Client: The surface this antibody Fv covers is a patch of helices and loops, rich in acidic side chains with hydrophobic ones among them, on a carrier domain-containing protein from Paenibacillaceae.

The target sequence is: MERNQEALKRRLVELAFEIAGEGELGEDQDYEVYLTSPLPELGVDSLTALELAVHLEREFGTRLEEQELTQIRTLEDIVRFVEAKGD

The starting design is: VH: EVQLVESGAEVKKPGASVKVSCKASGYTFTDSFITWVRQAPGQGLEWMGWINADSGETNYAQRLQGRVTMTTDTSTSTAYMELRSLRSDDTAVYYCARINGELILKYGISFDPWGQGTLVTVSS VL: DIQMTQSPSSLSASVGDRVTITCRASQSISNFLNWYQQKPGKAPKLLISAASSLQSGVPSRFSGSGSGTDFTLTISSLQPDDFATYYCQQSNSRPYTFGQGTKLEIK

How do they meet?

Consultant: The heavy chain, HC, lays its CDR-H3 loop against target Ala16, Phe17, Val33, Tyr34 and Leu42. The light chain, LC, sits around target Asp28 and Asp30. Numbering is sequential along each chain, and binder residues carry HC or LC. All structures and binding effects here are computed predictions, not measurements.

Client: What happens in the first trial, HC aspartate 31 to glutamate?

Consultant: Predicted binding is reduced. HC Asp31, in CDR-H1, rests against target Pro38, close to the like charge of Glu41. The longer glutamate may worsen that repulsion, but the variant has no reliable pose. The starting design remains the current lead.

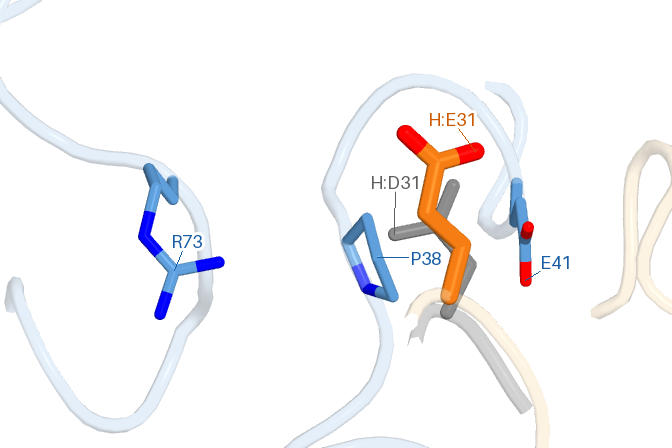
HC aspartate 31 to glutamate, with the old side chain gray, the new one orange, and target Pro38, Glu41 and Arg73 blue. Only one of the repeated predictions is pictured each time, with dashes for its possible hydrogen bonds; the discussion ignores those that don't recur across predictions.

Client: And HC leucine 103 to asparagine, in CDR-H3?

Consultant: That gives a predicted gain and becomes the current lead. HC Asn103 keeps leucine's backbone hydrogen bond with target Glu41 and adds contact with Gly43, so a compact amide may suit this loop. Elsewhere, HC Ser32 gains a hydrogen bond to target Glu41, HC Trp50 replaces HC Ile99 against target Val33, and LC Tyr96 loses its packing against target Asp30.

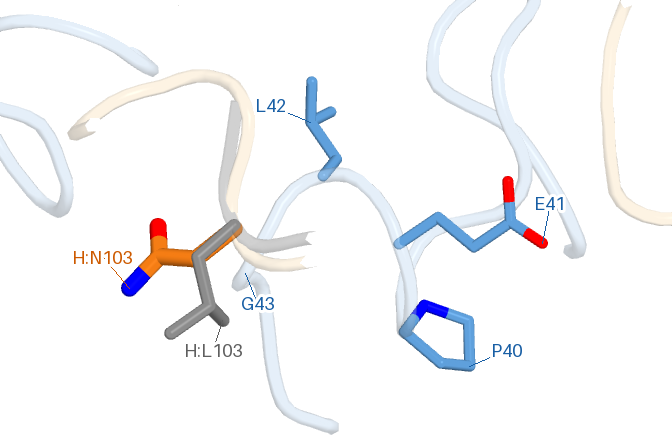
HC leucine 103 to asparagine, beside target Pro40, Glu41, Leu42 and Gly43.

Client: What about HC isoleucine 104 to valine?

Consultant: The predicted loss is large. HC Ile104 lies against target Tyr34 and Leu42 while its backbone bonds to that of Glu41. With valine, the complex cannot be placed with confidence. Valine is only one carbon smaller, which suggests that this hydrophobic spot needs filling completely.

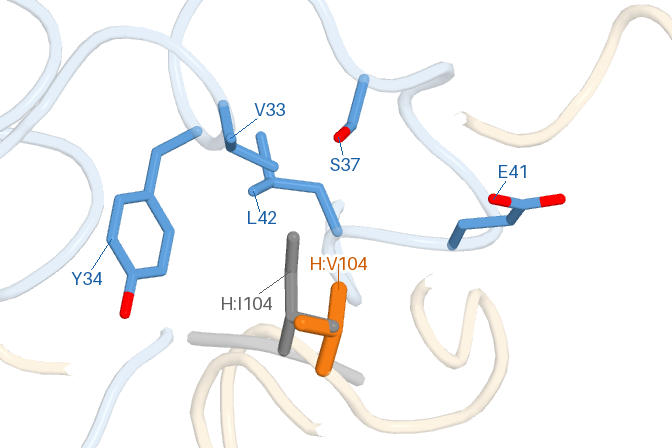
HC isoleucine 104 to valine, laid onto the earlier pose, with target Val33, Tyr34, Glu41 and Leu42.

Client: How does HC glycine 101 to glutamate fare?

Consultant: It reduces predicted binding. HC Gly101 only grazes target Glu41; the glutamate finds no steady partner, and the binder sits differently. An added negative charge near an acidic surface could be responsible, as could the loss of glycine's backbone freedom.

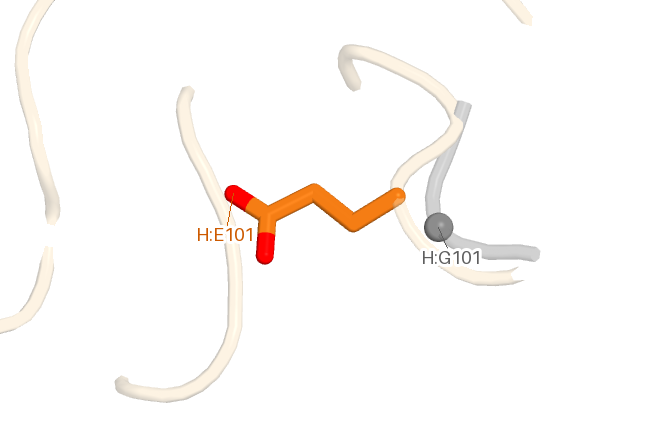
HC glycine 101 to glutamate, with the old binder laid onto the new pose and no target residue near enough to draw.

Client: What does HC asparagine 103 to glutamine do?

Consultant: It brings a large predicted loss. Asparagine's contacts with target Glu41 and Gly43 give way to an uncertain pose. Glutamine carries the same amide one carbon farther out, so the group's reach seems to matter.

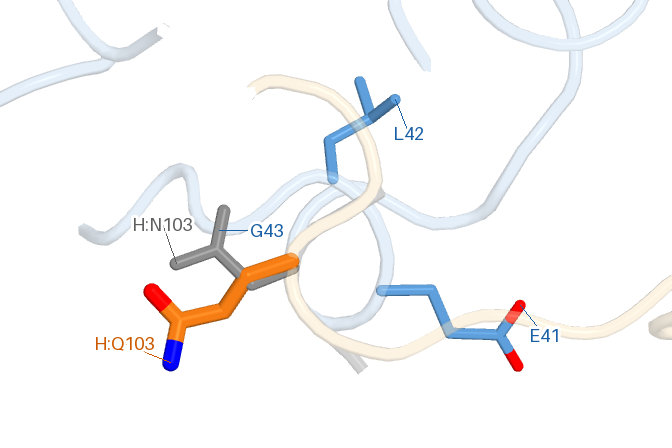
HC asparagine 103 to glutamine, near target Glu41, Leu42 and Gly43.

Client: And HC asparagine 103 to serine?

Consultant: Predicted binding is sharply reduced, and no dependable pose emerges. Serine may be too short to meet target Gly43 as asparagine does. With leucine and glutamine also behind, the preference appears to involve both shape and polarity. HC Asn103 stays.

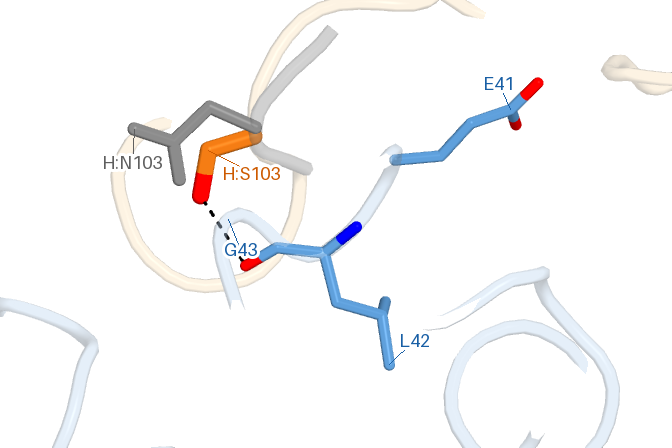
HC asparagine 103 to serine, near target Glu41, Leu42 and Gly43.

Client: What comes of pairing HC aspartate 31 to leucine with HC leucine 105 to phenylalanine?

Consultant: A large predicted loss. In the current lead, HC Leu105 nestles among target Ala16, Phe17, Ala20 and Leu42, with a backbone hydrogen bond to Leu42, while HC Asp31 touches target Pro38. The new contacts are uncertain, and this trial alone cannot separate the substitutions.

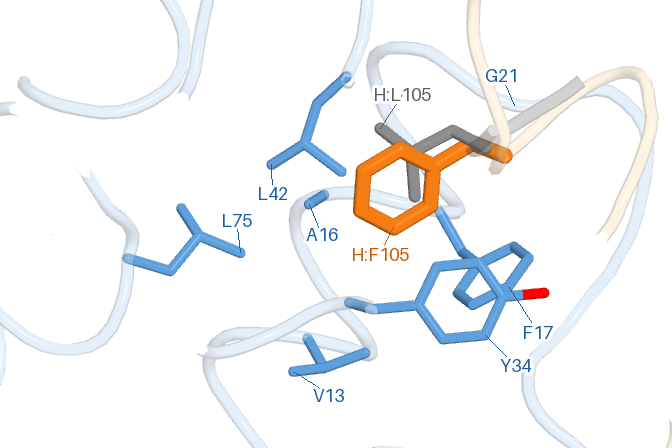
HC leucine 105 to phenylalanine, among target Ala16, Phe17, Tyr34 and Leu42.

Client: And HC leucine 105 to phenylalanine by itself?

Consultant: Predicted binding is again greatly reduced, so this substitution needs no help from HC Leu31 to do harm. No trustworthy pose replaces leucine's fit. A rigid aromatic ring may be awkward in a hydrophobic pocket that accepts a smaller, branched side chain.

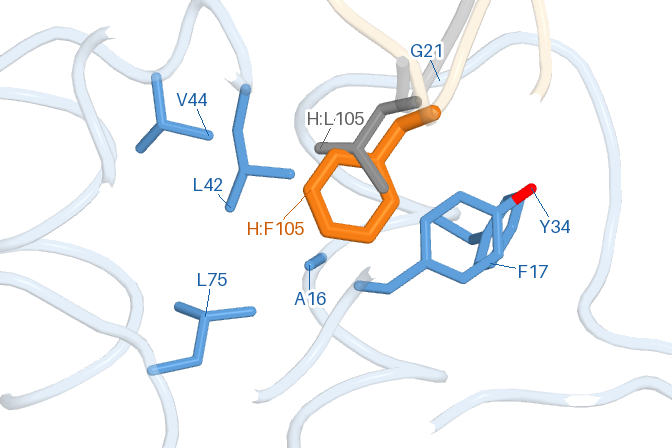
HC leucine 105 to phenylalanine, with target Ala16, Phe17, Leu42, Val44 and Leu75.

Client: How about HC isoleucine 99 to glutamate with HC glycine 108 to histidine?

Consultant: Together they cause a large predicted loss. HC Ile99 just brushes target Val33, as HC Gly108 does target Tyr34, and the variant's placement is unresolved. Such light contacts explain little; added charge or bulk might distort CDR-H3, but neither substitution is isolated.

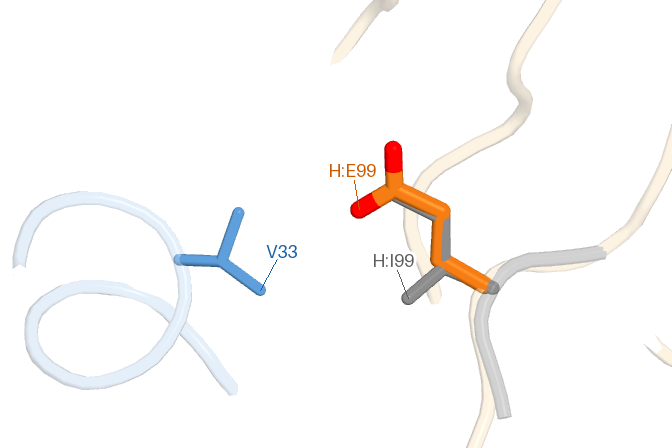
HC isoleucine 99 to glutamate, laid onto the earlier pose, beside target Val33.

Client: What if HC tryptophan 50 to aspartate accompanies HC leucine 105 to phenylalanine?

Consultant: Predicted binding is reduced against the current lead. In CDR-H2, HC Trp50 leans on target Val33, whereas aspartate makes no lasting contact. HC Phe105 keeps leucine's neighbours and also reaches target Tyr34 and Leu75, but lacks the backbone bond to Leu42, hinting that the ring fits at a cost. HC Phe33 also loses contact with target Thr36. The contacts do not explain why the pair suffers less than phenylalanine alone.

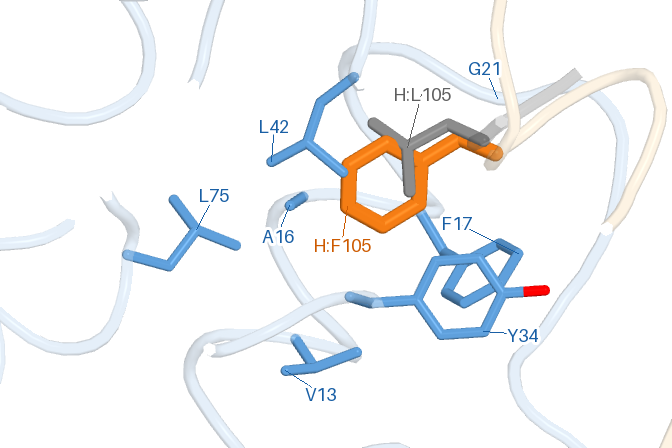
HC leucine 105 to phenylalanine, with target Phe17, Tyr34, Leu42 and Leu75.

Client: And HC aspartate 54 to glutamate with LC tyrosine 96 to lysine?

Consultant: The pair produces a large predicted loss. HC Asp54 is only in marginal contact with target Arg73, while LC Tyr96, in CDR-L3, hydrogen-bonds to target Asp30. Lysine might seem a natural partner for that acid, but no convincing pose forms, and either substitution could be responsible.

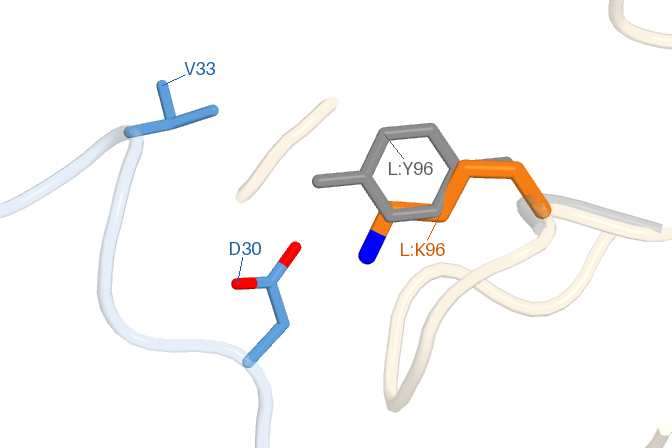
LC tyrosine 96 to lysine, laid onto the earlier pose, with target Asp30 and Val33.

Client: What about HC asparagine 103 to serine plus HC leucine 105 to methionine?

Consultant: Predicted binding is strongly reduced. The original residues hold the backbone of target Glu41 and Leu42; their replacements cannot be reliably located. Serine alone already gives a large loss, so this says little about methionine.

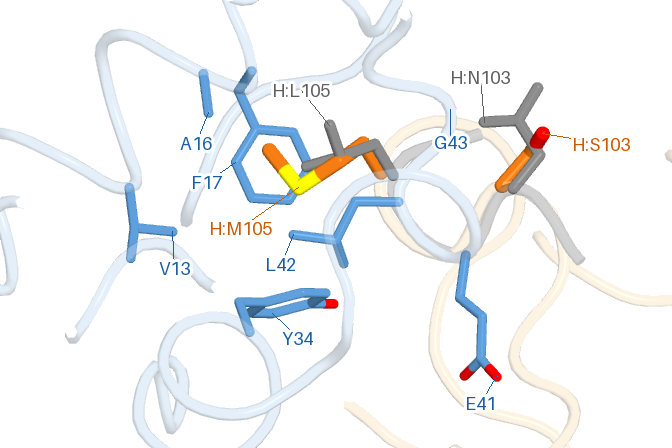
HC asparagine 103 to serine and HC leucine 105 to methionine, with target Phe17, Glu41, Leu42 and Gly43.

Client: And HC isoleucine 104 to valine plus LC serine 93 to leucine?

Consultant: Here too the predicted loss is large. HC Ile104 normally presses against target Tyr34 and Leu42, while LC Ser93 skims target Asp28 and Asp30. The new arrangement is uncertain. Valine alone can account for the result, and leucine offers no evident rescue. The current lead still carries only the HC Asn103 substitution.

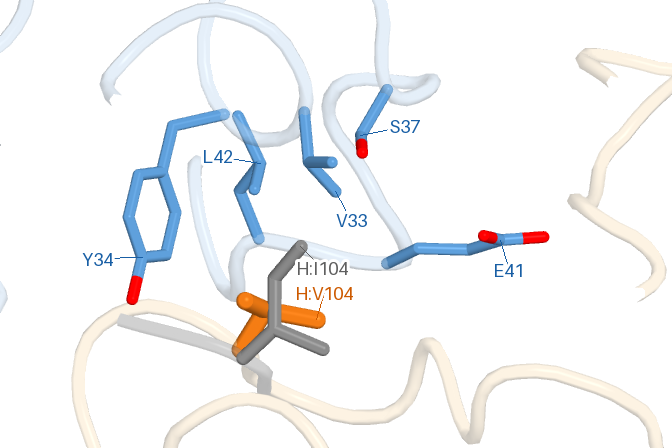
HC isoleucine 104 to valine, with target Val33, Tyr34, Ser37 and Leu42.

Client: How does LC phenylalanine 32 to glutamine fare, in CDR-L1?

Consultant: Predicted binding is improved, making this the current lead. LC Phe32 touches target Phe17 and Gln29. Glutamine gives up the former, keeps the latter and hydrogen-bonds to target Tyr34, plausibly a better match for this partly polar spot. LC Ser93 also gains a hydrogen bond to the backbone of target Asp28, while HC Phe33 loses contact with target Thr36.

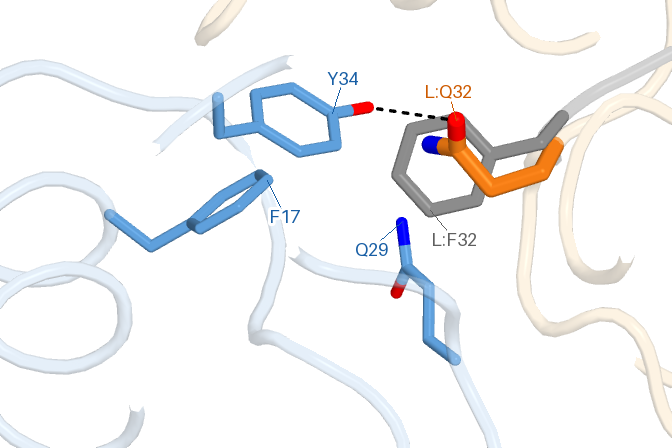
LC phenylalanine 32 to glutamine, beside target Phe17, Gln29 and Tyr34.

Client: What follows from HC aspartate 31 to serine with LC asparagine 92 to glutamine?

Consultant: A predicted loss. HC Ser31 trades contact with target Pro38 for packing and a hydrogen bond with Glu41, and removes the like charge. LC Gln92 keeps asparagine's contact with target Gln29 and its backbone bond with Asp30. These contacts look favorable and do not explain the loss. Neither substitution is kept.

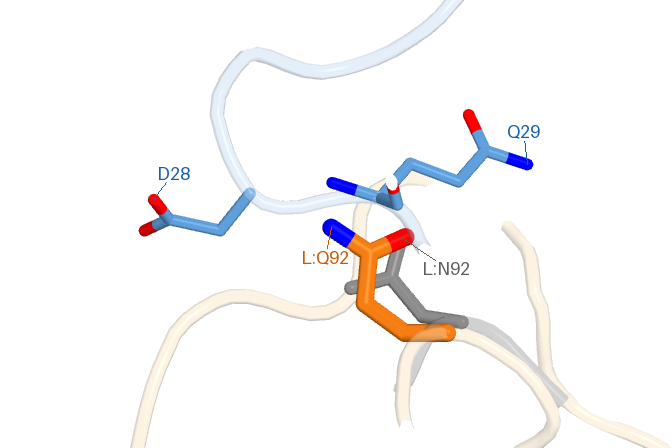
LC asparagine 92 to glutamine, beside target Asp28 and Gln29.

Client: And HC phenylalanine 33 to tyrosine with LC serine 30 to asparagine?

Consultant: This yields a predicted gain, and both join the current lead. HC Tyr33 preserves the ring's contact with target Val33 and adds a hydrogen bond to Thr36. LC Ser30 lightly touches target Gln29, and asparagine is just as loosely near target Glu24 and Gly26. HC Trp50 loses contact with target Glu32, and LC Ser93 its bond to target Asp28. The new hydroxyl is a plausible contributor, but neither substitution is tested alone.

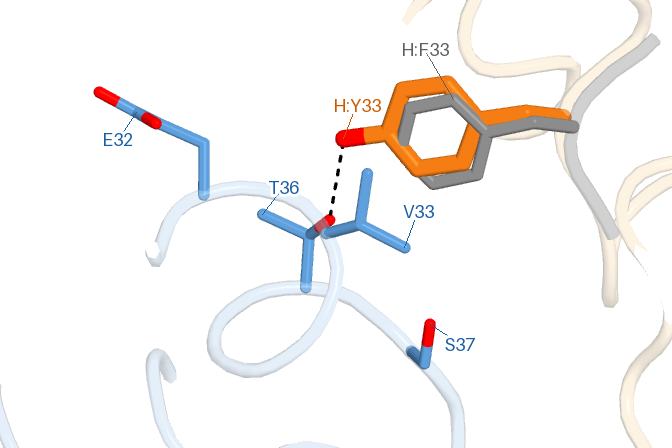
HC phenylalanine 33 to tyrosine, with target Glu32, Val33, Thr36 and Ser37.

Client: Which design is best overall?

Consultant: The one combining HC Tyr33, HC Asn103, LC Asn30 and LC Gln32. Its predicted binding is greatly improved over the start, and its interface is modelled with confidence.

Its sequence is: VH: EVQLVESGAEVKKPGASVKVSCKASGYTFTDSYITWVRQAPGQGLEWMGWINADSGETNYAQRLQGRVTMTTDTSTSTAYMELRSLRSDDTAVYYCARINGENILKYGISFDPWGQGTLVTVSS VL: DIQMTQSPSSLSASVGDRVTITCRASQSINNQLNWYQQKPGKAPKLLISAASSLQSGVPSRFSGSGSGTDFTLTISSLQPDDFATYYCQQSNSRPYTFGQGTKLEIK

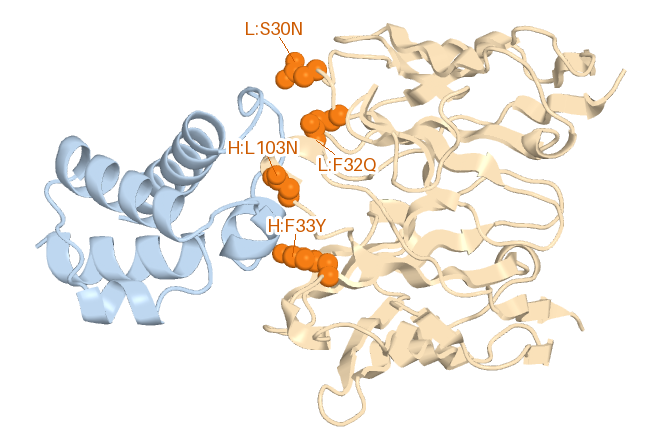
The whole final complex, with the target pale blue, the binder pale orange and side chains that differ from the start as orange spheres.

Client: So what does this target want from a binder?

Consultant: The predictions favor a CDR-H3 that bonds to the backbone of target Glu41 and Leu42 and presents closely fitted aliphatic side chains: HC Ile104 against target Tyr34 and Leu42, and HC Leu105 against target Ala16, Phe17 and Leu42. Just before them, the compact amide of HC Asn103 is preferred. HC Ile109, HC Trp50 and HC Tyr33 cover target Val33.

Around that core, they favor well-placed polar partners: LC Gln32 for target Tyr34, and possibly HC Tyr33 for target Thr36. In the final model, LC Asn92, LC Arg94 and LC Tyr96 hold target Asp30, with salt bridges from LC Arg94 to target Asp30 and Glu32, and from HC Asp54 to target Arg73.

They disfavor valine at HC 104, phenylalanine at HC 105, glutamine or serine at HC 103, and glutamate at HC 31 or HC 101, near target Glu41. At the centre of this interface, even one carbon more or less can bring a large predicted loss.